# Fitting a minibinder to a PilZ domain

The surface this binder covers is a stretch of beta sheet and its neighbouring loops, with a helix at one edge. It belongs to a PilZ domain-containing protein from Nitrospirota. The 70-residue minibinder meets it with an N-terminal loop and two helices.

Target sequence: MERRQHRRVPVQLQGFLLGNSHETEAVTLDLSVGGARFDCDLEVYPGKVIRVRLVIPGAEEPVSIDEGRVQWVEGDTFGVSFQNVMPDELDELEQLINEFEEAEDGGHA

Starting binder: NPPPKNPGKPGPPESLEEEAEMLIGEYRNHIYMARKYRKDGKMRKFLAREAKRLLRRFRRFRRKVRKALQ

A model of the two together, with the target as the first chain:
């Protein structure tokens, strides 16, 4: 993929997804600055817009993404595209992804 | 003219082999996270819950494999 939109790493972060009136706990299955796959019991459909909070280990505040658009659904797993991510949130995500890729090269099999 | 694709938005796995590779990666990452954040009580509690979800994803995958072998 010569034009890589965003690096994607298989990191599990705690997420909280708001589709209607209350947040539902989720886990990311992978993550990039442009989106994530989630495992979550929230009922969704392609095109649904949800709000996403991602808990970053060691950070004092979650990453907040006001517009996550569901792209596909397969069972309890769905893909979300992140829209309009604020620069500070992008920086947090990029730093996490860089750290995870470095650990992947040095620590994983 | 083929329509432009959106290469930055991943779809679901397109094969059982791809799905297996994703699940193995998720398992390895779970072990990595549990080791790295072993002193973080909130992360430990979350990872315990995530382990149940991971098992559910493996069970779903096993059922897909059984169905494909019929």
């Amino acid at each position: 993929m010569e034009r890589r939109q965003h690096r994607r790493v298989p990191v599990q972060l705690q997420g909280f997804l708001l589709g209607n009136s209350h947040e539902t706990e989720a886990v990311t299955l992978d993550l990039s600055v442009g989106g994530a796959r989630f495992d979550c019991d929230l009922e969704v459909y392609p095109g649904k817009v949800i709000r996403v909070r991602l808990v970053i280990p060691g950070a004092e505040e979650p990453v907040s993404i006001d517009e996550g658009r569901v792209q596909w659904v397969e069972g309890d797993t769905f893909g979300v595209s992140f829209q309009n991510v604020m620069p500070d949130e992008l920086d947090e995500l990029e730093q996490l992804i860089n750290e995870f890729e470095e650990a992947e090269d040095g620590g994983h099999a | 003219n083929p329509p432009p694709k959106n290469p930055g938005k991943p779809g679901p796995p397109e094969s059982l082999e791809e799905e297996a590779e994703m699940l193995i990666g998720e398992y390895r990452n779970h072990i990595y996270m549990a080791r790295k954040y072993r002193k973080d009580g909130k992360m430990r509690k979350f990872l315990a819950r995530e382990a149940k979800r991971l098992l559910r994803r493996f069970r779903r995958f096993r059922r897909k494999v059984r169905k494909a072998l019929q």

All structures and binding outcomes here are computed, not measured. Each design edits the template, the best binder so far. Residues belong to the binder unless marked as the target's.

## 1. R49D+E50R+R57D+R60Q

Do these edits compromise recognition of the target?

Prediction: Yes, severely.

In helix 2, R49, R57 and R60 form salt bridges with target E25, D39 and D76, while E50 lies against target Q12 and V27. The variant has no reliable pose, plausibly because acids now face acids.

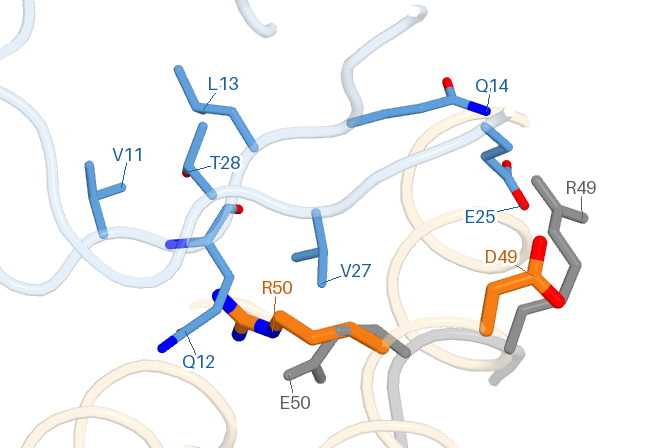
E50R+R49D near target Q12, E25 and V27, with old side chains gray, new ones orange and target residues blue. Here and below, any dashes link polar atoms that lie close in one sampled model; the discussion ignores those that don't recur across predictions.

## 2. G11M+P12D+R28V+Y32N

Which way does binding move with this set?

Prediction: Sharply downward.

G11 grazes target W72, P12 rests on it, and Y32 covers target F100 and A103; R28 has no lasting partner. Polar replacements at 12 and 32 may suit those aromatic surfaces poorly, though no dependable complex emerges to check.

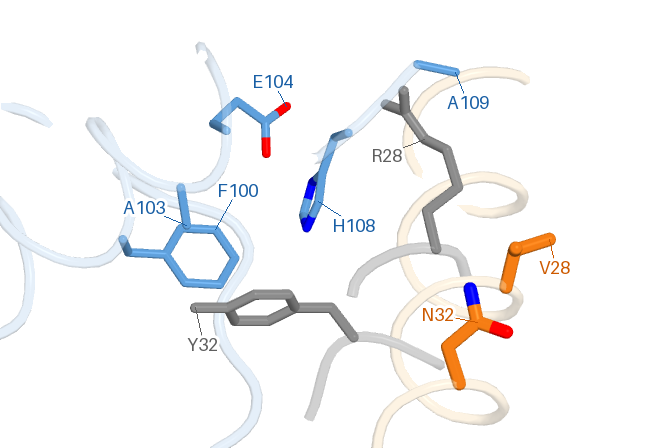
Y32N+R28V with target F100 and A103.

## 3. G11N+F46Y+R49E+R60K

How does this variant bind compared with the template?

Prediction: Far more weakly.

F46, which sits on target L13, Q14 and V27, gains a hydroxyl, and position 49 turns negative beside target E25. Either could explain the uncertain pose, as could the edits near target W72 and D76.

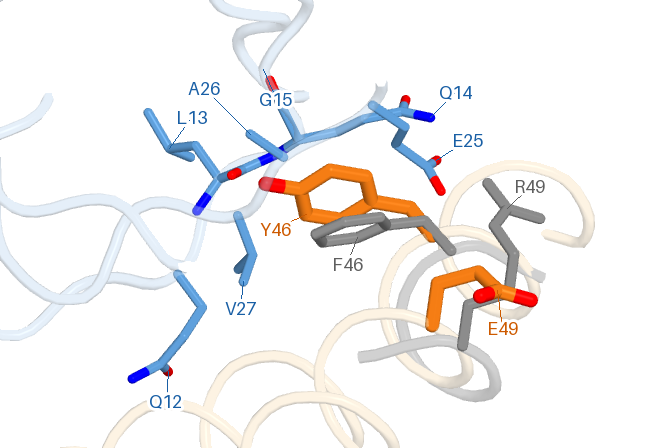
F46Y+R49E with target L13, Q14, E25 and V27.

## 4. Y32E+Y37F+R53M+R56D

Is this combination bad news for binding?

Prediction: Yes, very bad news.

R53 and R56 lose the charge that pairs them with the target's acidic patch around D39 and D41. Position 32 loses its ring, and Y37, against target P57, its hydroxyl. With no convincing pose, the blame cannot be divided.

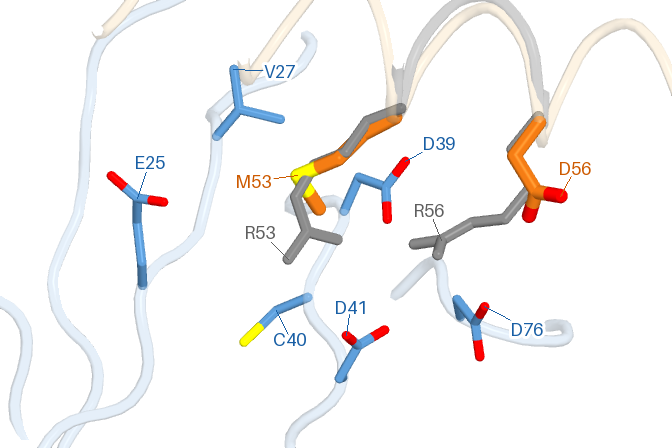
R53M+R56D with target D39, D41 and D76.

## 5. N6K+R28K+M33L+R57K

Does recognition suffer with these edits?

Prediction: Yes, greatly.

Of these residues, only R57 is firmly engaged, lying on target L29 and pairing with target D39. Lysine keeps the charge but lacks arginine's flat, hydrogen-bonding tip, one possible reason the binder finds no clear placement.

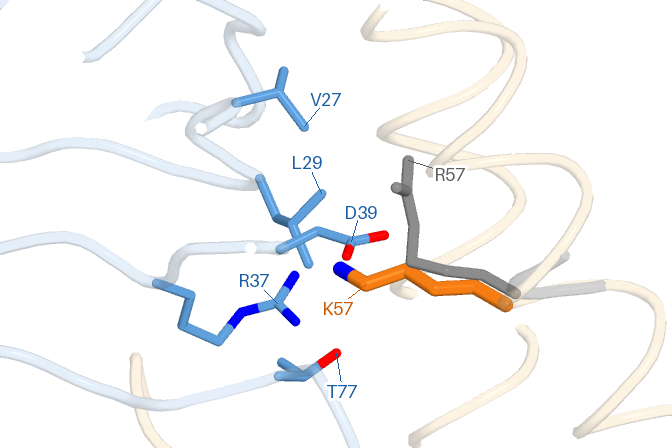
R57K with target L29 and D39.

## 6. M22F

In which direction does M22F shift binding?

Prediction: Steeply downward.

M22, in helix 1, leans against target R37. This edit alone leaves the pose unresolved, suggesting that a rigid ring cannot fit where flexible methionine does.

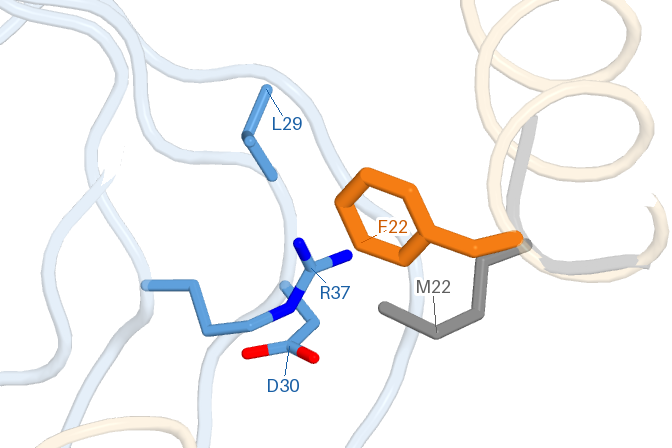
M22F with target L29, D30 and R37.

## 7. R56H

How does R56H compare with the template?

Prediction: It binds more weakly.

R56 bridges to target D39, D41 and D76. Histidine is shorter and mostly neutral, so it probably cannot serve that cluster, although its own placement is uncertain.

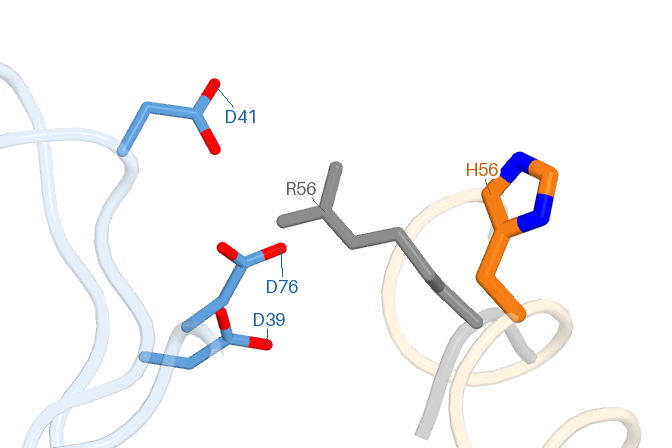
R56H with target D39, D41 and D76.

## 8. F46I

Might F46I be bad news for binding?

Prediction: Yes, decidedly.

The F46 ring spreads across target L13, Q14 and V27. Smaller, branched isoleucine yields no trustworthy pose, so hydrophobicity alone seems insufficient here.

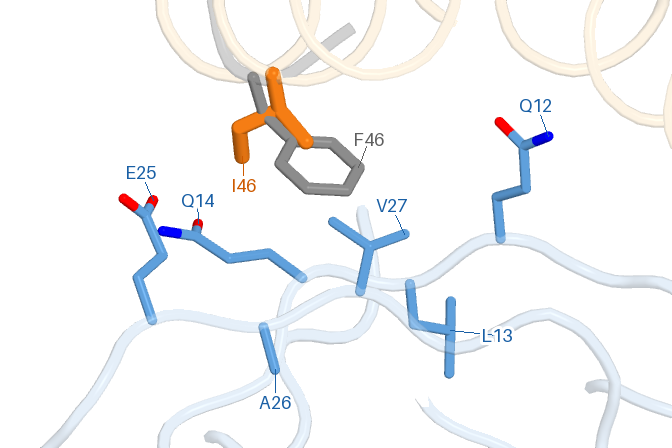
F46I with target L13, Q14 and V27.

## 9. P10E+G11I+Y32V+R57W

Is recognition compromised by this set?

Prediction: Yes, heavily.

R57W removes the charge facing target D39, Y32V shrinks the side chain on target F100, and the loop changes beside target W72. Any of these might account for the poorly defined complex.

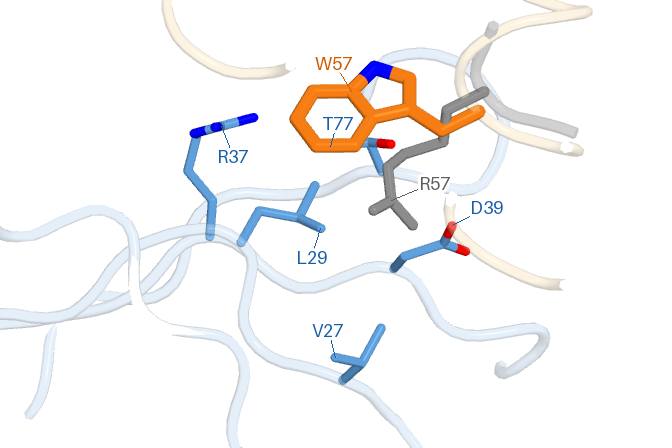
R57W with target L29, R37 and D39.

## 10. P10V+Y32D+M43V+R60Q

Where do these edits take binding?

Prediction: A long way down.

P10 bonds to target W72 through the backbone, Y32 meets target F100, M43 touches target P57, and R60 pairs with target D76. No reliable pose remains. Losing Y32 may matter, but that edit is never tested alone.

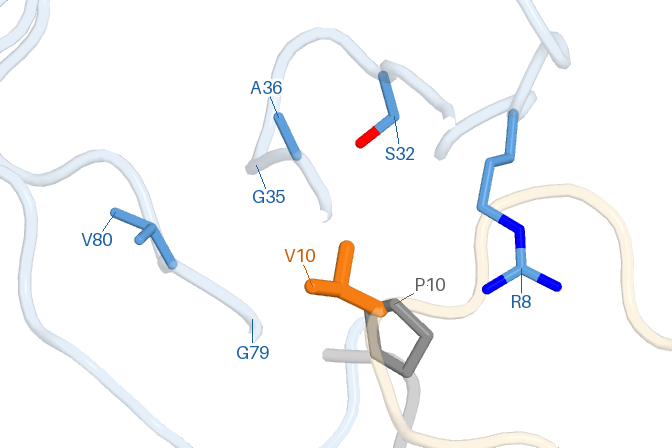
P10V with target R8, S32 and G35.

## 11. N6Y+G8D+P10A+R60N

How does this variant bind relative to the template?

Prediction: Far more tightly, and it becomes the template.

Where N6 only brushes target Q5, Y6 settles against target P10 and D30 and hydrogen-bonds to the latter. D8 skims target H6 and R8, and A10 keeps the backbone bond to target W72. Salt bridges from positions 60 and 64 to target D76 and E74 disappear. Tyrosine's larger surface may drive the gain, but no variant isolates it.

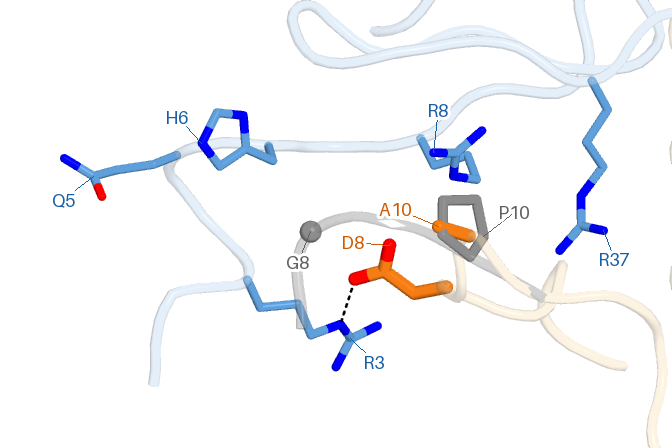
P10A+G8D with target H6, R8 and R37.

## 12. D8S+E26K+F46I+R49K

Do these edits spell trouble for binding?

Prediction: Yes, serious trouble.

The set includes F46I, already damaging alone. It also reverses the charge of E26, which lies on target L29, and shortens the partner of target E25. The complex is too uncertain to separate these effects.

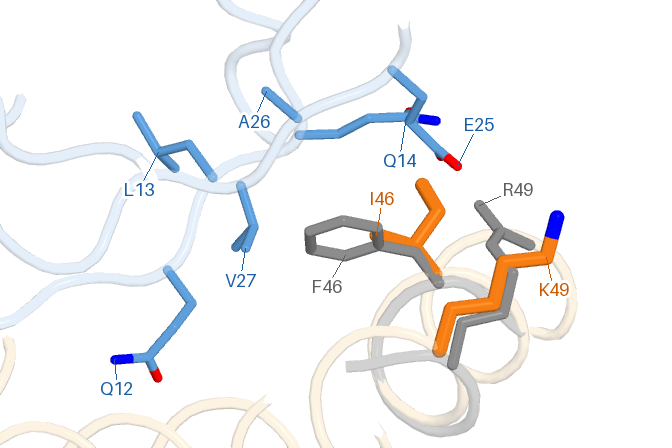
F46I+R49K with target Q14, E25 and V27.

## 13. E50N

Does E50N compromise recognition?

Prediction: No, recognition improves, and the edit is kept.

E50 rests on target V27, whereas N50 only grazes target Q12 and V27. R53 gains packing against target V27 and D39, and E26 against target Q12, though N29 and H30 lose hydrogen bonds. Removing a negative charge near the acidic patch may help.

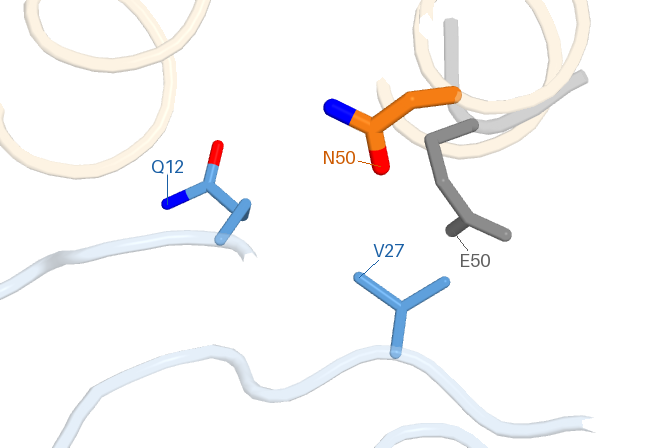
E50N with target Q12 and V27.

## 14. A10E+N29V+F46T+R49N

Which way does this combination move binding?

Prediction: Downward.

V29 still lies against target P10, V11 and F100 but loses asparagine's hydrogen bond to the target's Q12 backbone. T46 hardly reaches target Q14, and N49 gives up target E25. E10 retains its backbone bond, so the helix edits look likelier causes.

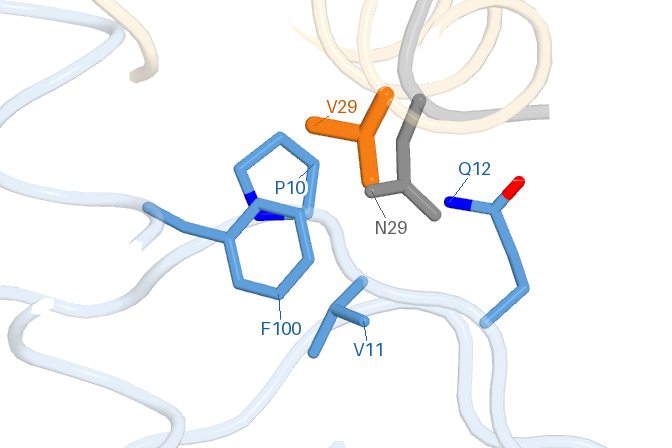
N29V with target P10, V11, Q12 and F100.

## 15. G11A+E26N+N50D+N60R

How does this design bind next to the template?

Prediction: Much more weakly.

N26 trades glutamate's salt bridge with target R37 for hydrogen bonds to target P10, Q12 and L29. D50 brings an acid against target Q12, A11 bonds to target R37 through the backbone, and R60 scarcely meets target D76. The binder shifts and Y6 leaves target P10 and D30, but the contacts do not single out a cause.

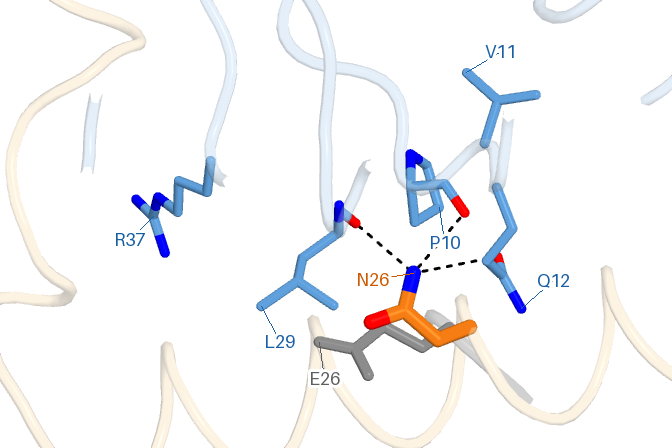
E26N with target P10, Q12, L29 and R37.

## 16. K9N

Is K9N bad news for binding?

Prediction: Yes, by a wide margin.

K9 makes a backbone hydrogen bond to target R8, while N9 instead lies against target G35 and S81. The binder moves and Y6 loses its hold on target P10 and D30, perhaps costing more than the new contacts return.

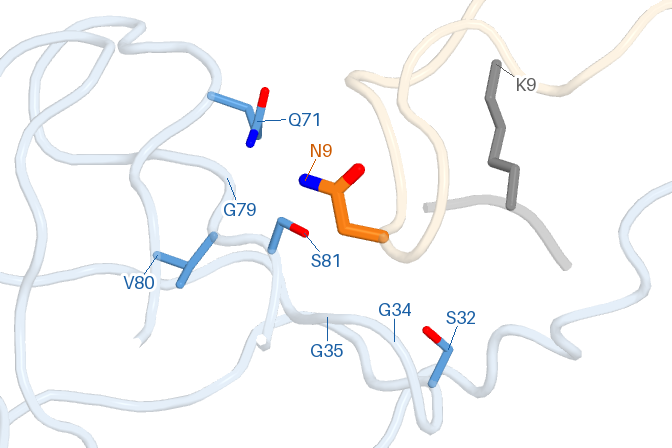
K9N with target G34, G35 and S81.

## 17. K5F+K9N+A10P+E26Q

Does this set compromise recognition?

Prediction: No, recognition improves, and all four edits join the template.

N9 now hydrogen-bonds to the target's G34 backbone, and D8 takes over the bond to target R8. Restored P10 adds packing on target R8 and R37, while F5 just reaches target R3. Q26 swaps the salt bridge to target R37 for a backbone bond to target Q12.

Y6 again leaves target P10 and D30, so that loss alone cannot explain designs 15 and 16. K9N apparently depends on its company, possibly a proline that stiffens the loop.

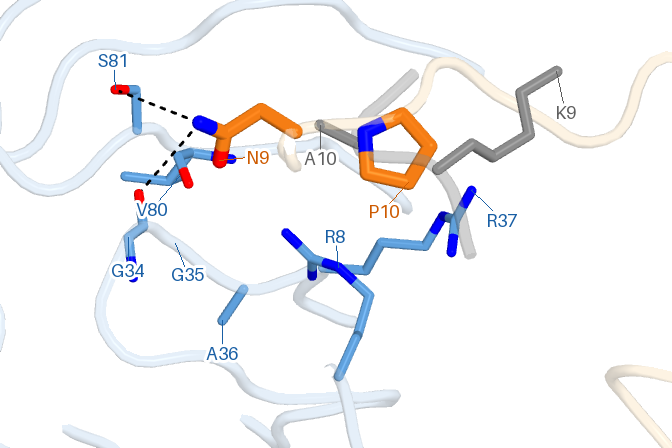
K9N+A10P with target R8, G34, R37 and S81.

## What this target wants

Design 17 is the best overall, predicted to bind far better than the start, with a confidently modelled interface. It carries K5F+N6Y+G8D+K9N+E26Q+E50N+R60N.

Final binder: NPPPFYPDNPGPPESLEEEAEMLIGQYRNHIYMARKYRKDGKMRKFLARNAKRLLRRFRNFRRKVRKALQ

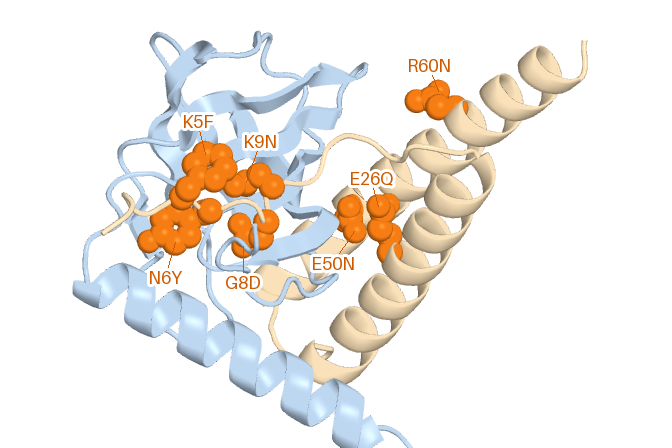
The final complex, with the target pale blue, the binder pale orange and side chains that differ from the start as orange spheres.

On helix 2, the predictions favor phenylalanine at 46 over target L13, Q14 and V27, and neutral asparagine at 50. They also favor arginines at 49, 53, 56 and 57 facing the target's acids, though only 56 is tested alone. Arginine at 60 appears dispensable.

On helix 1, they favor flexible methionine at 22 and, from combined edits only, amides at 26 and 29 near target Q12 and tyrosine at 32 on target F100. The loop is best treated as a unit, with D8, N9, P10 and G11 hydrogen-bonding to target R8, G34, W72 and R37.

They weigh against phenylalanine at 22, histidine at 56, smaller branched residues at 46, acids opposite the target's acids, and K9N without accompanying edits.